Reshaping a nanobody against NifW

A protein surface that mixes aromatic side chains with charged ones poses a double problem: a binder must cover the greasy parts without stranding the charges away from water. The site here, formed by helices and loops of the nitrogenase-stabilizing protein NifW from Klebsiella pneumoniae, was such a surface. All structures and changes in binding were computed, not measured.

The target sequence: MMEWFYQIPGVDELRSAESFFQFFAVPYQPELLGRCSLPVLATFHRKLRAEVPLQNRLEDNDRAPWLLARRLLAESYQQQFQESGT

The starting nanobody, numbered sequentially rather than by an antibody scheme: ELQLVESGGGLVQAGGSLTVSCAASGRGFYAHALGWSRQAPGKERELVAGIAVGGTTYYADSVKGRFTISRDNAKNTLYLQMNSLKPEDTAMYYCAARRGYRSSYDALENFDYWGQGTQVTVSG

Modelled complex:
């Protein structure tokens, strides 16, 4: 379930692939993202759904879900390019 | 709560460029709407640029096309790039922040946290 992701403050205002990358501060090349945004976001959604992070001390550490989502978005983006080592 | 510290102000010649920065410490920077306001002596404070939680930007008509606001949620830093500076841009520039809302647009005039300001002086 992705409820932990939707509880991240501000995430419900994100409208575009670029807004996710900017919000989570994940580096990207705009031309590359424009060509692969759908598979990147599909991979991101799949990874988010697979995660069930422990939600203790949300008021004391509201950055932990943000950092997790940041890592998963970065992994989803990198997967589009990590296969070139053939 | 969020603490804000501006830097990068100074003296610049008309037509020149300057970047001011705002370093934040505390919790939840990524969840705040942010803005730059300025105040010249004897004048009211004026919001010159704002950036919402989701990245939507606002600019006052007097600076549109010349100023660019941006944020880096990993470094907890807000920026204002000022180009084509004019003597009328001379002011104390303040960084400001307010917690974002889930169901309404940002009220960029109701900031909860303010920095101490950084002076920008444009000569010529």
């Amino acid at each position: 379930m992705m409820e932990w992701f939707y509880q991240i403050p501000g995430v419900d205002e994100l409208r575009s692939a670029e807004s996710f990358f900017q919000f989570f501060a994940v580096p990207y090349q705009p031309e590359l993202l424009g060509r692969c945004s759908l598979p990147v976001l599909a991979t991101f959604h799949r990874k988010l759904r697979a995660e069930v992070p422990l939600q203790n001390r949300l008021e004391d550490n509201d950055r932990a879900p943000w950092l997790l989502a940041r890592r998963l978005l970065a992994e989803s983006y990198q997967q589009q390019f990590q296969e070139s080592g053939t | 709560e969020l603490q804000l510290v501006e830097s990068g102000g100074g003296l610049v010649q008309a037509g020149g460029s300057l970047t001011v920065s705002c370093a934040a410490s505390g919790r939840g920077f990524y969840a705040h709407a942010l803005g730059w306001s300025r105040q010249a002596p004897g004048k009211e404070r004026e919001l010159v640029a704002g950036i919402a939680v989701g990245g939507t930007t606002y600019y006052a008509d007097s600076v549109k096309g010349r100023f660019t606001i941006s944020r880096d949620n990993a470094k907890n830093t807000l920026y204002l790039q000022m180009n084509s500076l004019k003597p009328e841009d001379t002011a104390m520039y303040y960084c400001a922040a307010r917690r974002g809302y889930r169901s309404s647009y940002d009220a960029l005039e109701n900031f909860d946290y303010w920095g101490q300001g950084t002076q920008v002086t444009v000569s010529g």

In the binder's first loop, CDR1, Tyr30 lay against target Phe23, Arg63 and Trp66 and hydrogen-bonded to the backbone of target Asp62, while Ala31 rested on target Pro9. Val53 in CDR2 covered target Gly10 and Phe23. Framework residues Asn73 and Ala74 hydrogen-bonded to target Phe23 and Arg63, respectively. Each round made replacements in the incumbent, the best binder so far, and was judged against it.

In the first round, Arg27→Tyr/Tyr30→Ile was predicted to be strongly affinity-lowering. Arg27 had only grazed target Glu59 and Asp62, whereas Tyr30 had sat against the target's aromatic rings. The variant could not be placed reliably, so losing that packing was a plausible cause, but an unproven one.

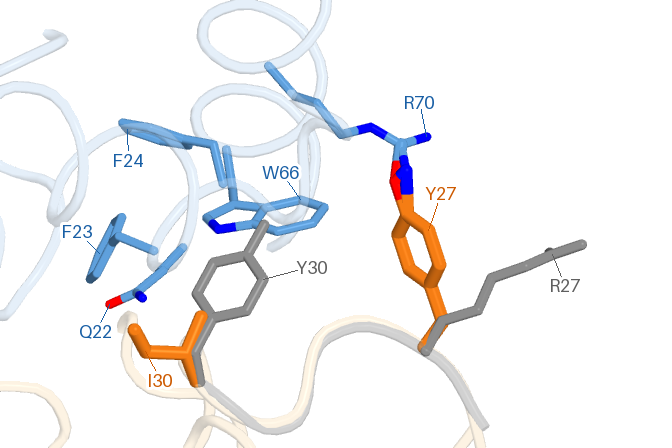
Arg27→Tyr/Tyr30→Ile, with the old binder laid onto the new pose, old side chains gray, new ones orange, and target residues including Phe23, Trp66 and Arg70 blue. The close-ups each come from a single predicted structure, whose polar contacts are dashed; the text counts only contacts that most of the models share.

The Tyr101→Asn/Phe111→Tyr mutant looked like an improvement in predicted binding and became the incumbent. In CDR3, position 101 brushed target Glu13 before and after, and position 111 had no lasting contact in either form. The contacts did not explain the gain.

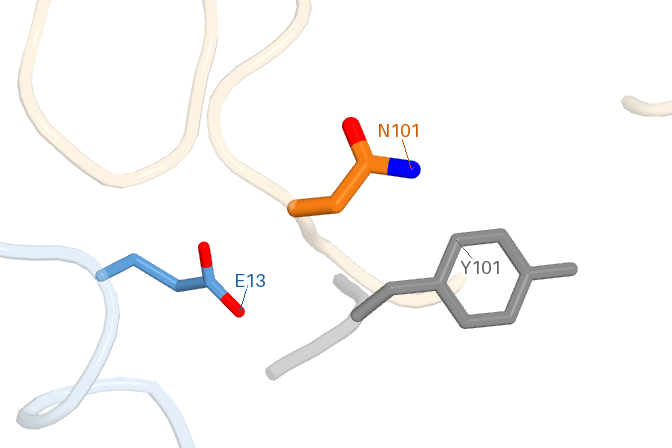
Tyr101→Asn beside target Glu13, with the old binder overlaid on the new pose.

When it came to Ser103→Gly, predicted binding stayed about where it was. Neither residue at this CDR3 position held on to the target. The backbone of binder Gly28 gained a hydrogen bond to target Asp62 without evident benefit, and Ser103 stayed.

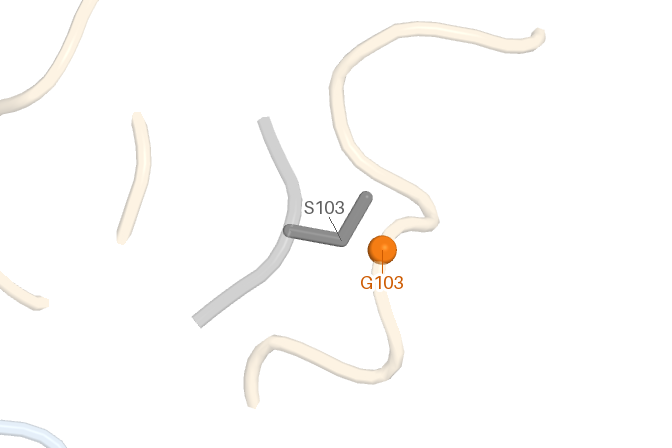
Ser103→Gly, with no target residue near enough to draw.

Gly28→Ser was computed to be slightly affinity-enhancing and was carried forward. Glycine had made no steady contact from this CDR1 position, whereas serine hydrogen-bonded to target Asp62. A small hydroxyl is a natural partner for a carboxylate, which may account for the modest gain.

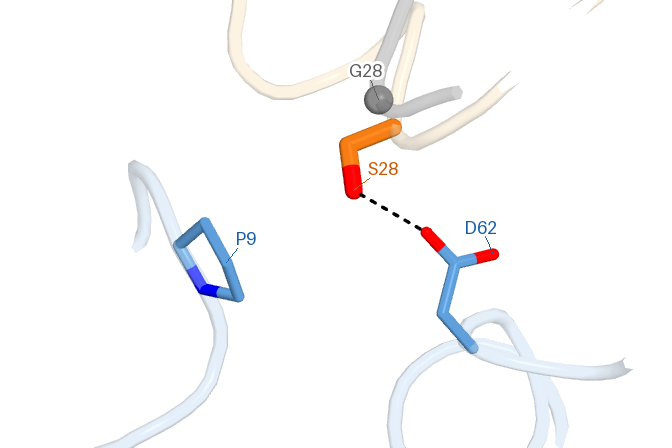
Gly28→Ser with target Pro9 and Asp62.

The Asn101→Tyr/Arg102→Gly mutant looked like a step backward in the model and was dropped. Binder Arg102 had formed a salt bridge with target Glu13, while sitting near the like charge of target Arg15. Glycine lost the bridge but kept a backbone hydrogen bond to that glutamate, and Tyr101 added its own. Neither replacement could be blamed alone.

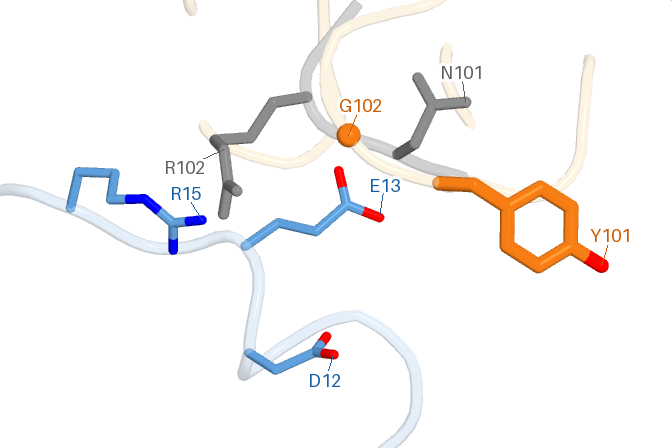
Asn101→Tyr/Arg102→Gly with target Asp12, Glu13 and Arg15.

With Arg27→Asn, predicted binding got worse, and the incumbent stood. The arginine had leaned on target Asp62, but asparagine lay against target Arg63 instead. Despite new packing elsewhere, binder Ser28 lost its bond to target Asp62, and binder Val53 left target Glu13. A long, positive side chain may have helped hold CDR1 beside the acidic loop.

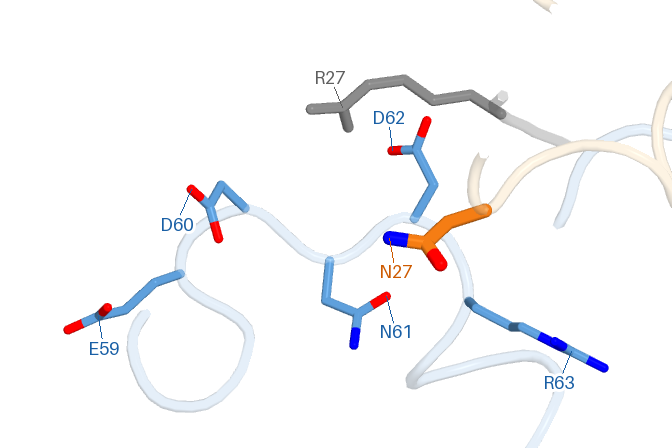
Arg27→Asn beside the target stretch from Glu59 to Arg63.

Tyr30→Thr was predicted to lower affinity sharply and was rejected. Tyrosine had contacted target Phe23 and Trp66 and reached the backbone of target Asp62. With threonine, no trustworthy arrangement emerged. A short, branched side chain presumably could not fill the ring's place, even with a hydroxyl of its own.

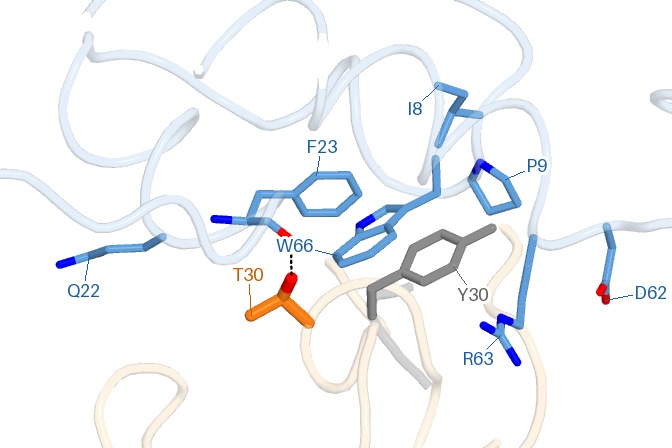
Tyr30→Thr among target residues including Phe23, Asp62 and Trp66.

The Tyr30→His mutant looked like a large step backward in predicted binding and was set aside. Histidine still met target Phe23 and Trp66 but lost the backbone bond to target Asp62, and binder Arg27 and Ser28 also let go of that aspartate. New contacts elsewhere did not compensate. Apparently a ring alone was insufficient, and tyrosine's size or reach mattered.

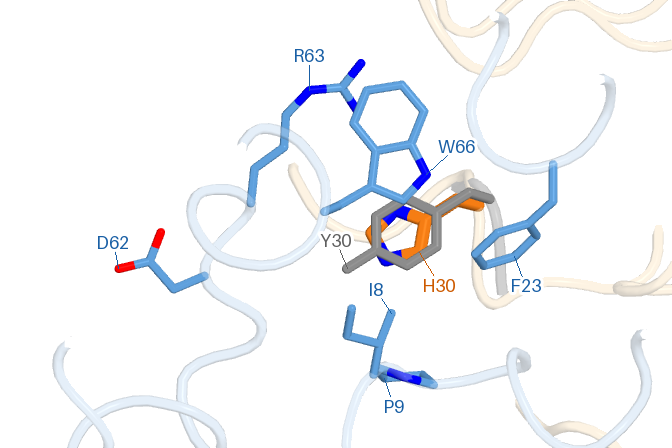
Tyr30→His with target residues including Phe23, Asp62 and Trp66.

As for Ala31→Leu, modelled binding got much worse, so alanine stayed. Its methyl group had fitted against target Pro9, and the leucine variant found no convincing placement. The likely reading was that this close approach left no room for a larger side chain.

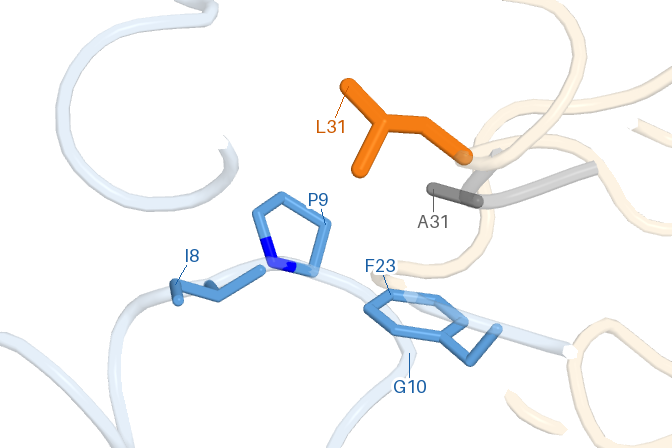
Ala31→Leu with target Ile8, Pro9, Gly10 and Phe23.

Val53→Asn/Gly55→Leu was computed to be strongly affinity-lowering and was discarded. Valine had nestled against target Gly10, Glu13 and Phe23, which asparagine only skimmed. Leu55 gained packing on target Gln22 and Phe23, but binder Tyr30 lost that phenylalanine. A polar amide may have suited this patch poorly, or leucine may have shifted the fit.

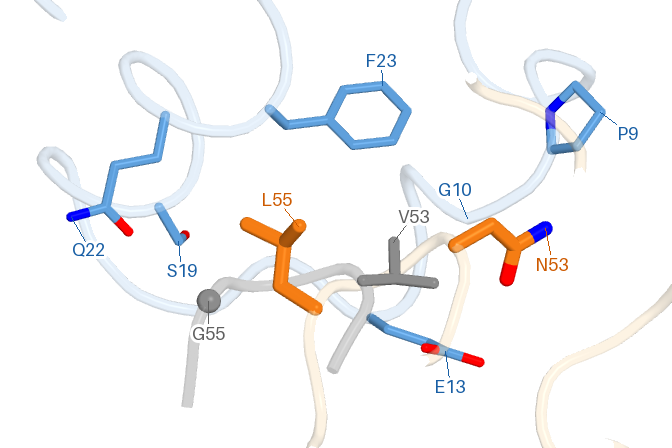
Val53→Asn/Gly55→Leu with target residues including Gly10, Glu13, Gln22 and Phe23.

Honestly, the Arg102→Asp mutant looked like a wash in the prediction, and it was not adopted. Reversing the charge removed both the salt bridge and the backbone bond to target Glu13, although binder Asn101 picked up a backbone bond there. The bridge was perhaps worth little, offset by repulsion from target Arg15.

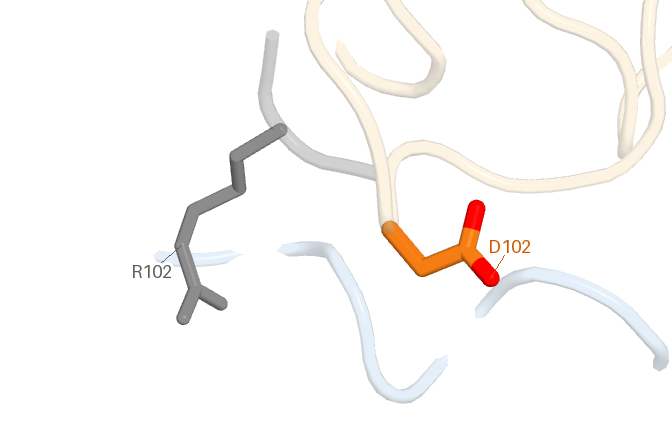
Arg102→Asp, with the old binder overlaid on the new pose and no target residue near enough to draw.

When it came to Tyr105→Arg, predicted binding hardly moved, and the incumbent remained. Neither side chain engaged the target steadily from this CDR3 position. Elsewhere, binder Asn101 gained a backbone bond to target Glu13 while binder Ser28 lost its bond to target Asp62, possibly an even trade.

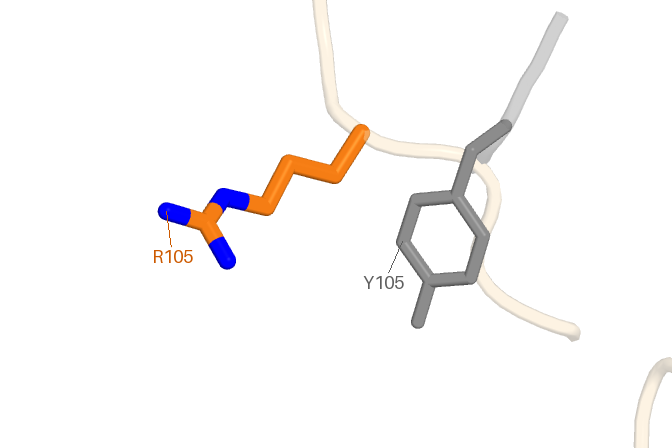
Tyr105→Arg, with the old binder overlaid on the new pose and no target residue within drawing range.

Val53→Ile/Tyr58→Ile was predicted to be slightly affinity-enhancing and became the incumbent. Ile53 kept valine's contacts with target Gly10, Glu13 and Phe23, while position 58, also in CDR2, made no stable contact either way. Binder Ser28 lost its bond to target Asp62. Isoleucine keeps valine's branching near the backbone and adds a carbon, so it may have filled the space better, though its effect was not isolated.

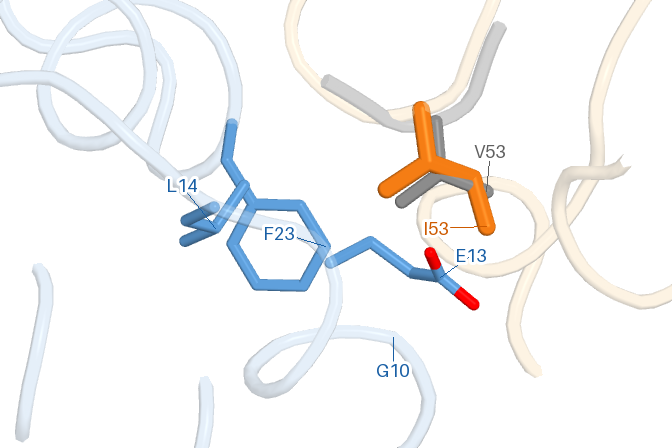
Val53→Ile with target Gly10, Glu13, Leu14 and Phe23.

The Ile53→Leu/Gly55→Asn mutant looked like a major setback in modelled binding and was dropped. Leucine retained target Phe23 but lost target Gly10 and Glu13, and Asn55, like glycine, merely grazed target Gln22. Extra CDR1 contacts did not rescue it. Shape at position 53 may have mattered as much as greasiness, although losing the flexible glycine could also have hurt.

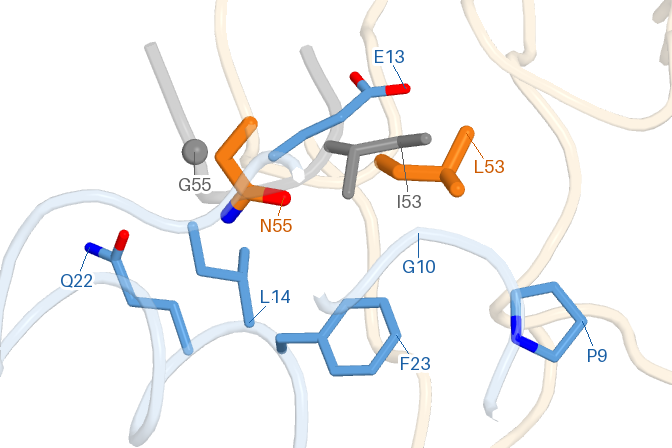
Ile53→Leu/Gly55→Asn with target residues including Gly10, Glu13, Gln22 and Phe23.

With Tyr30→Phe/Asn101→Tyr, predicted binding got far worse, and the incumbent held. Tyr30 had by then been lying against target Pro9, Phe23 and Trp66, and Asn101 against target Glu13. The variant could not be positioned with confidence. Earlier designs had settled on the target with Tyr101, casting suspicion on the hydroxyl missing from position 30, but the paired change left this open.

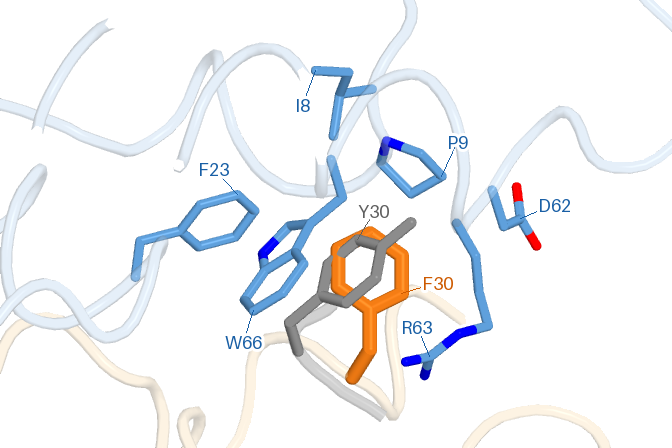
Tyr30→Phe with target residues including Pro9, Phe23 and Trp66.

Arg27→Asn, tried on the newer incumbent, was computed to be strongly affinity-lowering and was rejected again. Asparagine exchanged contact with target Asp62 for a bond between its backbone and that of target Arg63. Binder Tyr30 slid off target Phe23, and binder Ile53 and Asn101 lost their packing on target Glu13. A single replacement seemed to have disturbed all three loops.

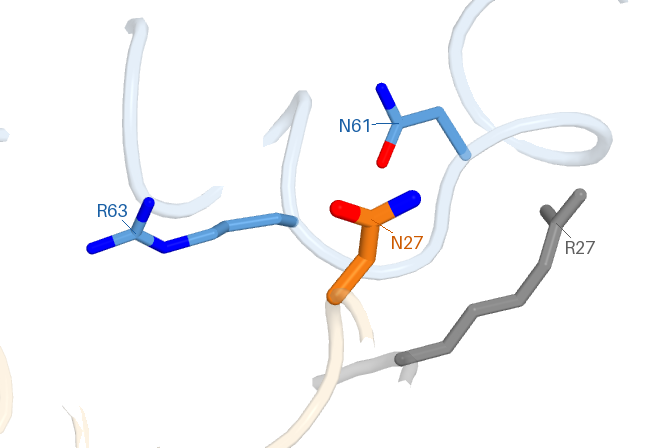
Arg27→Asn with target Asn61 and Arg63, the old binder overlaid on the new pose.

The Ala31→Leu/Asn101→Arg mutant looked like a large step backward in the prediction and was not kept. The old residues had rested on target Pro9 and Glu13, respectively, and the variant had no dependable placement. Leu31 alone had done the same, so little could be concluded about arginine.

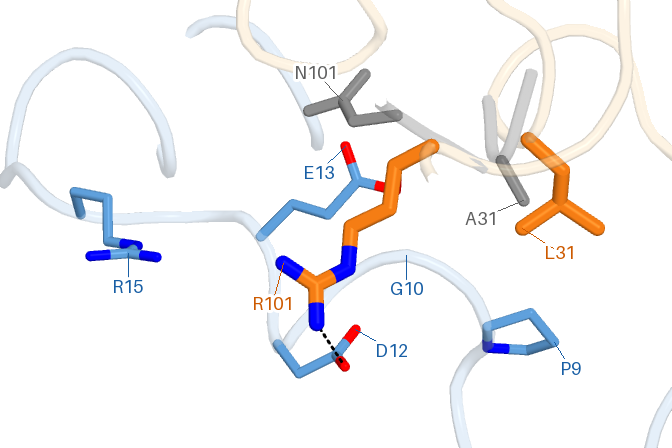
Ala31→Leu/Asn101→Arg with target residues including Pro9, Asp12, Glu13 and Arg15.

As for Asn101→Ser, predicted binding stayed about level, and asparagine was retained. Serine kept the contact with target Glu13 and added hydrogen bonds to it, but binder Ile53 lost its packing on the same residue. The changes may have cancelled.

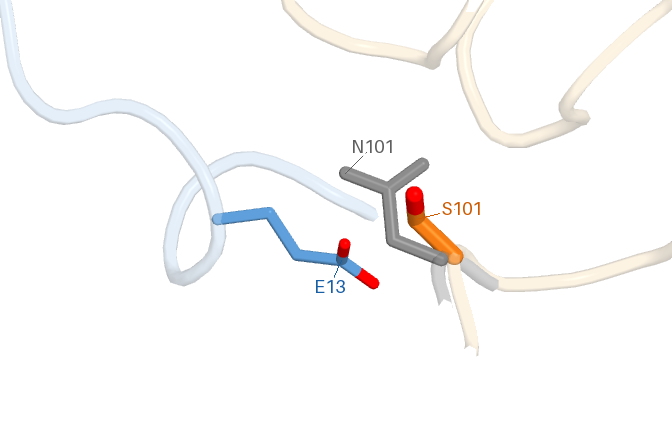
Asn101→Ser beside target Glu13.

The best design was therefore the one from round thirteen, carrying Gly28→Ser/Val53→Ile/Tyr58→Ile/Tyr101→Asn/Phe111→Tyr. It was predicted to bind far better than the start, with moderate confidence in the modelled interface.

Its sequence: ELQLVESGGGLVQAGGSLTVSCAASGRSFYAHALGWSRQAPGKERELVAGIAIGGTTIYADSVKGRFTISRDNAKNTLYLQMNSLKPEDTAMYYCAARRGNRSSYDALENYDYWGQGTQVTVSG

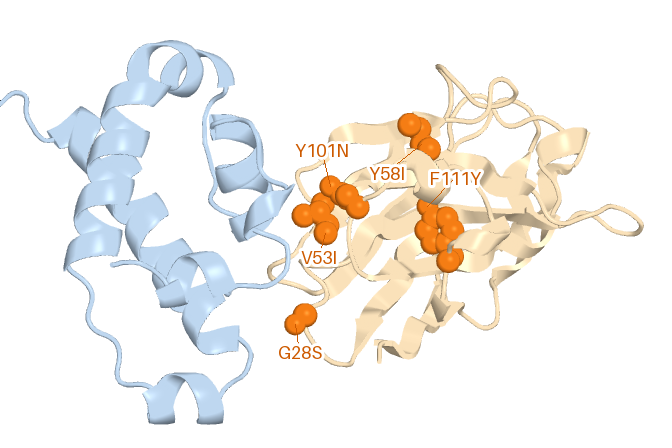
The final complex, with the target pale blue, the binder pale orange, and side chains that differ from the start as orange spheres.

The predictions favored a binder anchored by CDR1: tyrosine at 30 against target Pro9, Phe23 and Trp66, a small alanine at 31 against target Pro9, and arginine at 27 beside target Asp62. Serine at 28 helped slightly, though its hydrogen bond came and went. The better designs had valine or isoleucine at 53, covering target Gly10, Glu13 and Phe23, and glycine at 55, though neither position was changed alone. Binder Asn73, never varied, held target Phe23, Arg63 and Trp66. In CDR3, a small polar residue at 101 suited target Glu13, while positions 102, 103 and 105 each tolerated a replacement. The predictions argued against shrinking binder Tyr30, enlarging Ala31 or trading Arg27 for asparagine, and gave no reward for new contacts that came at the expense of packing on target Phe23.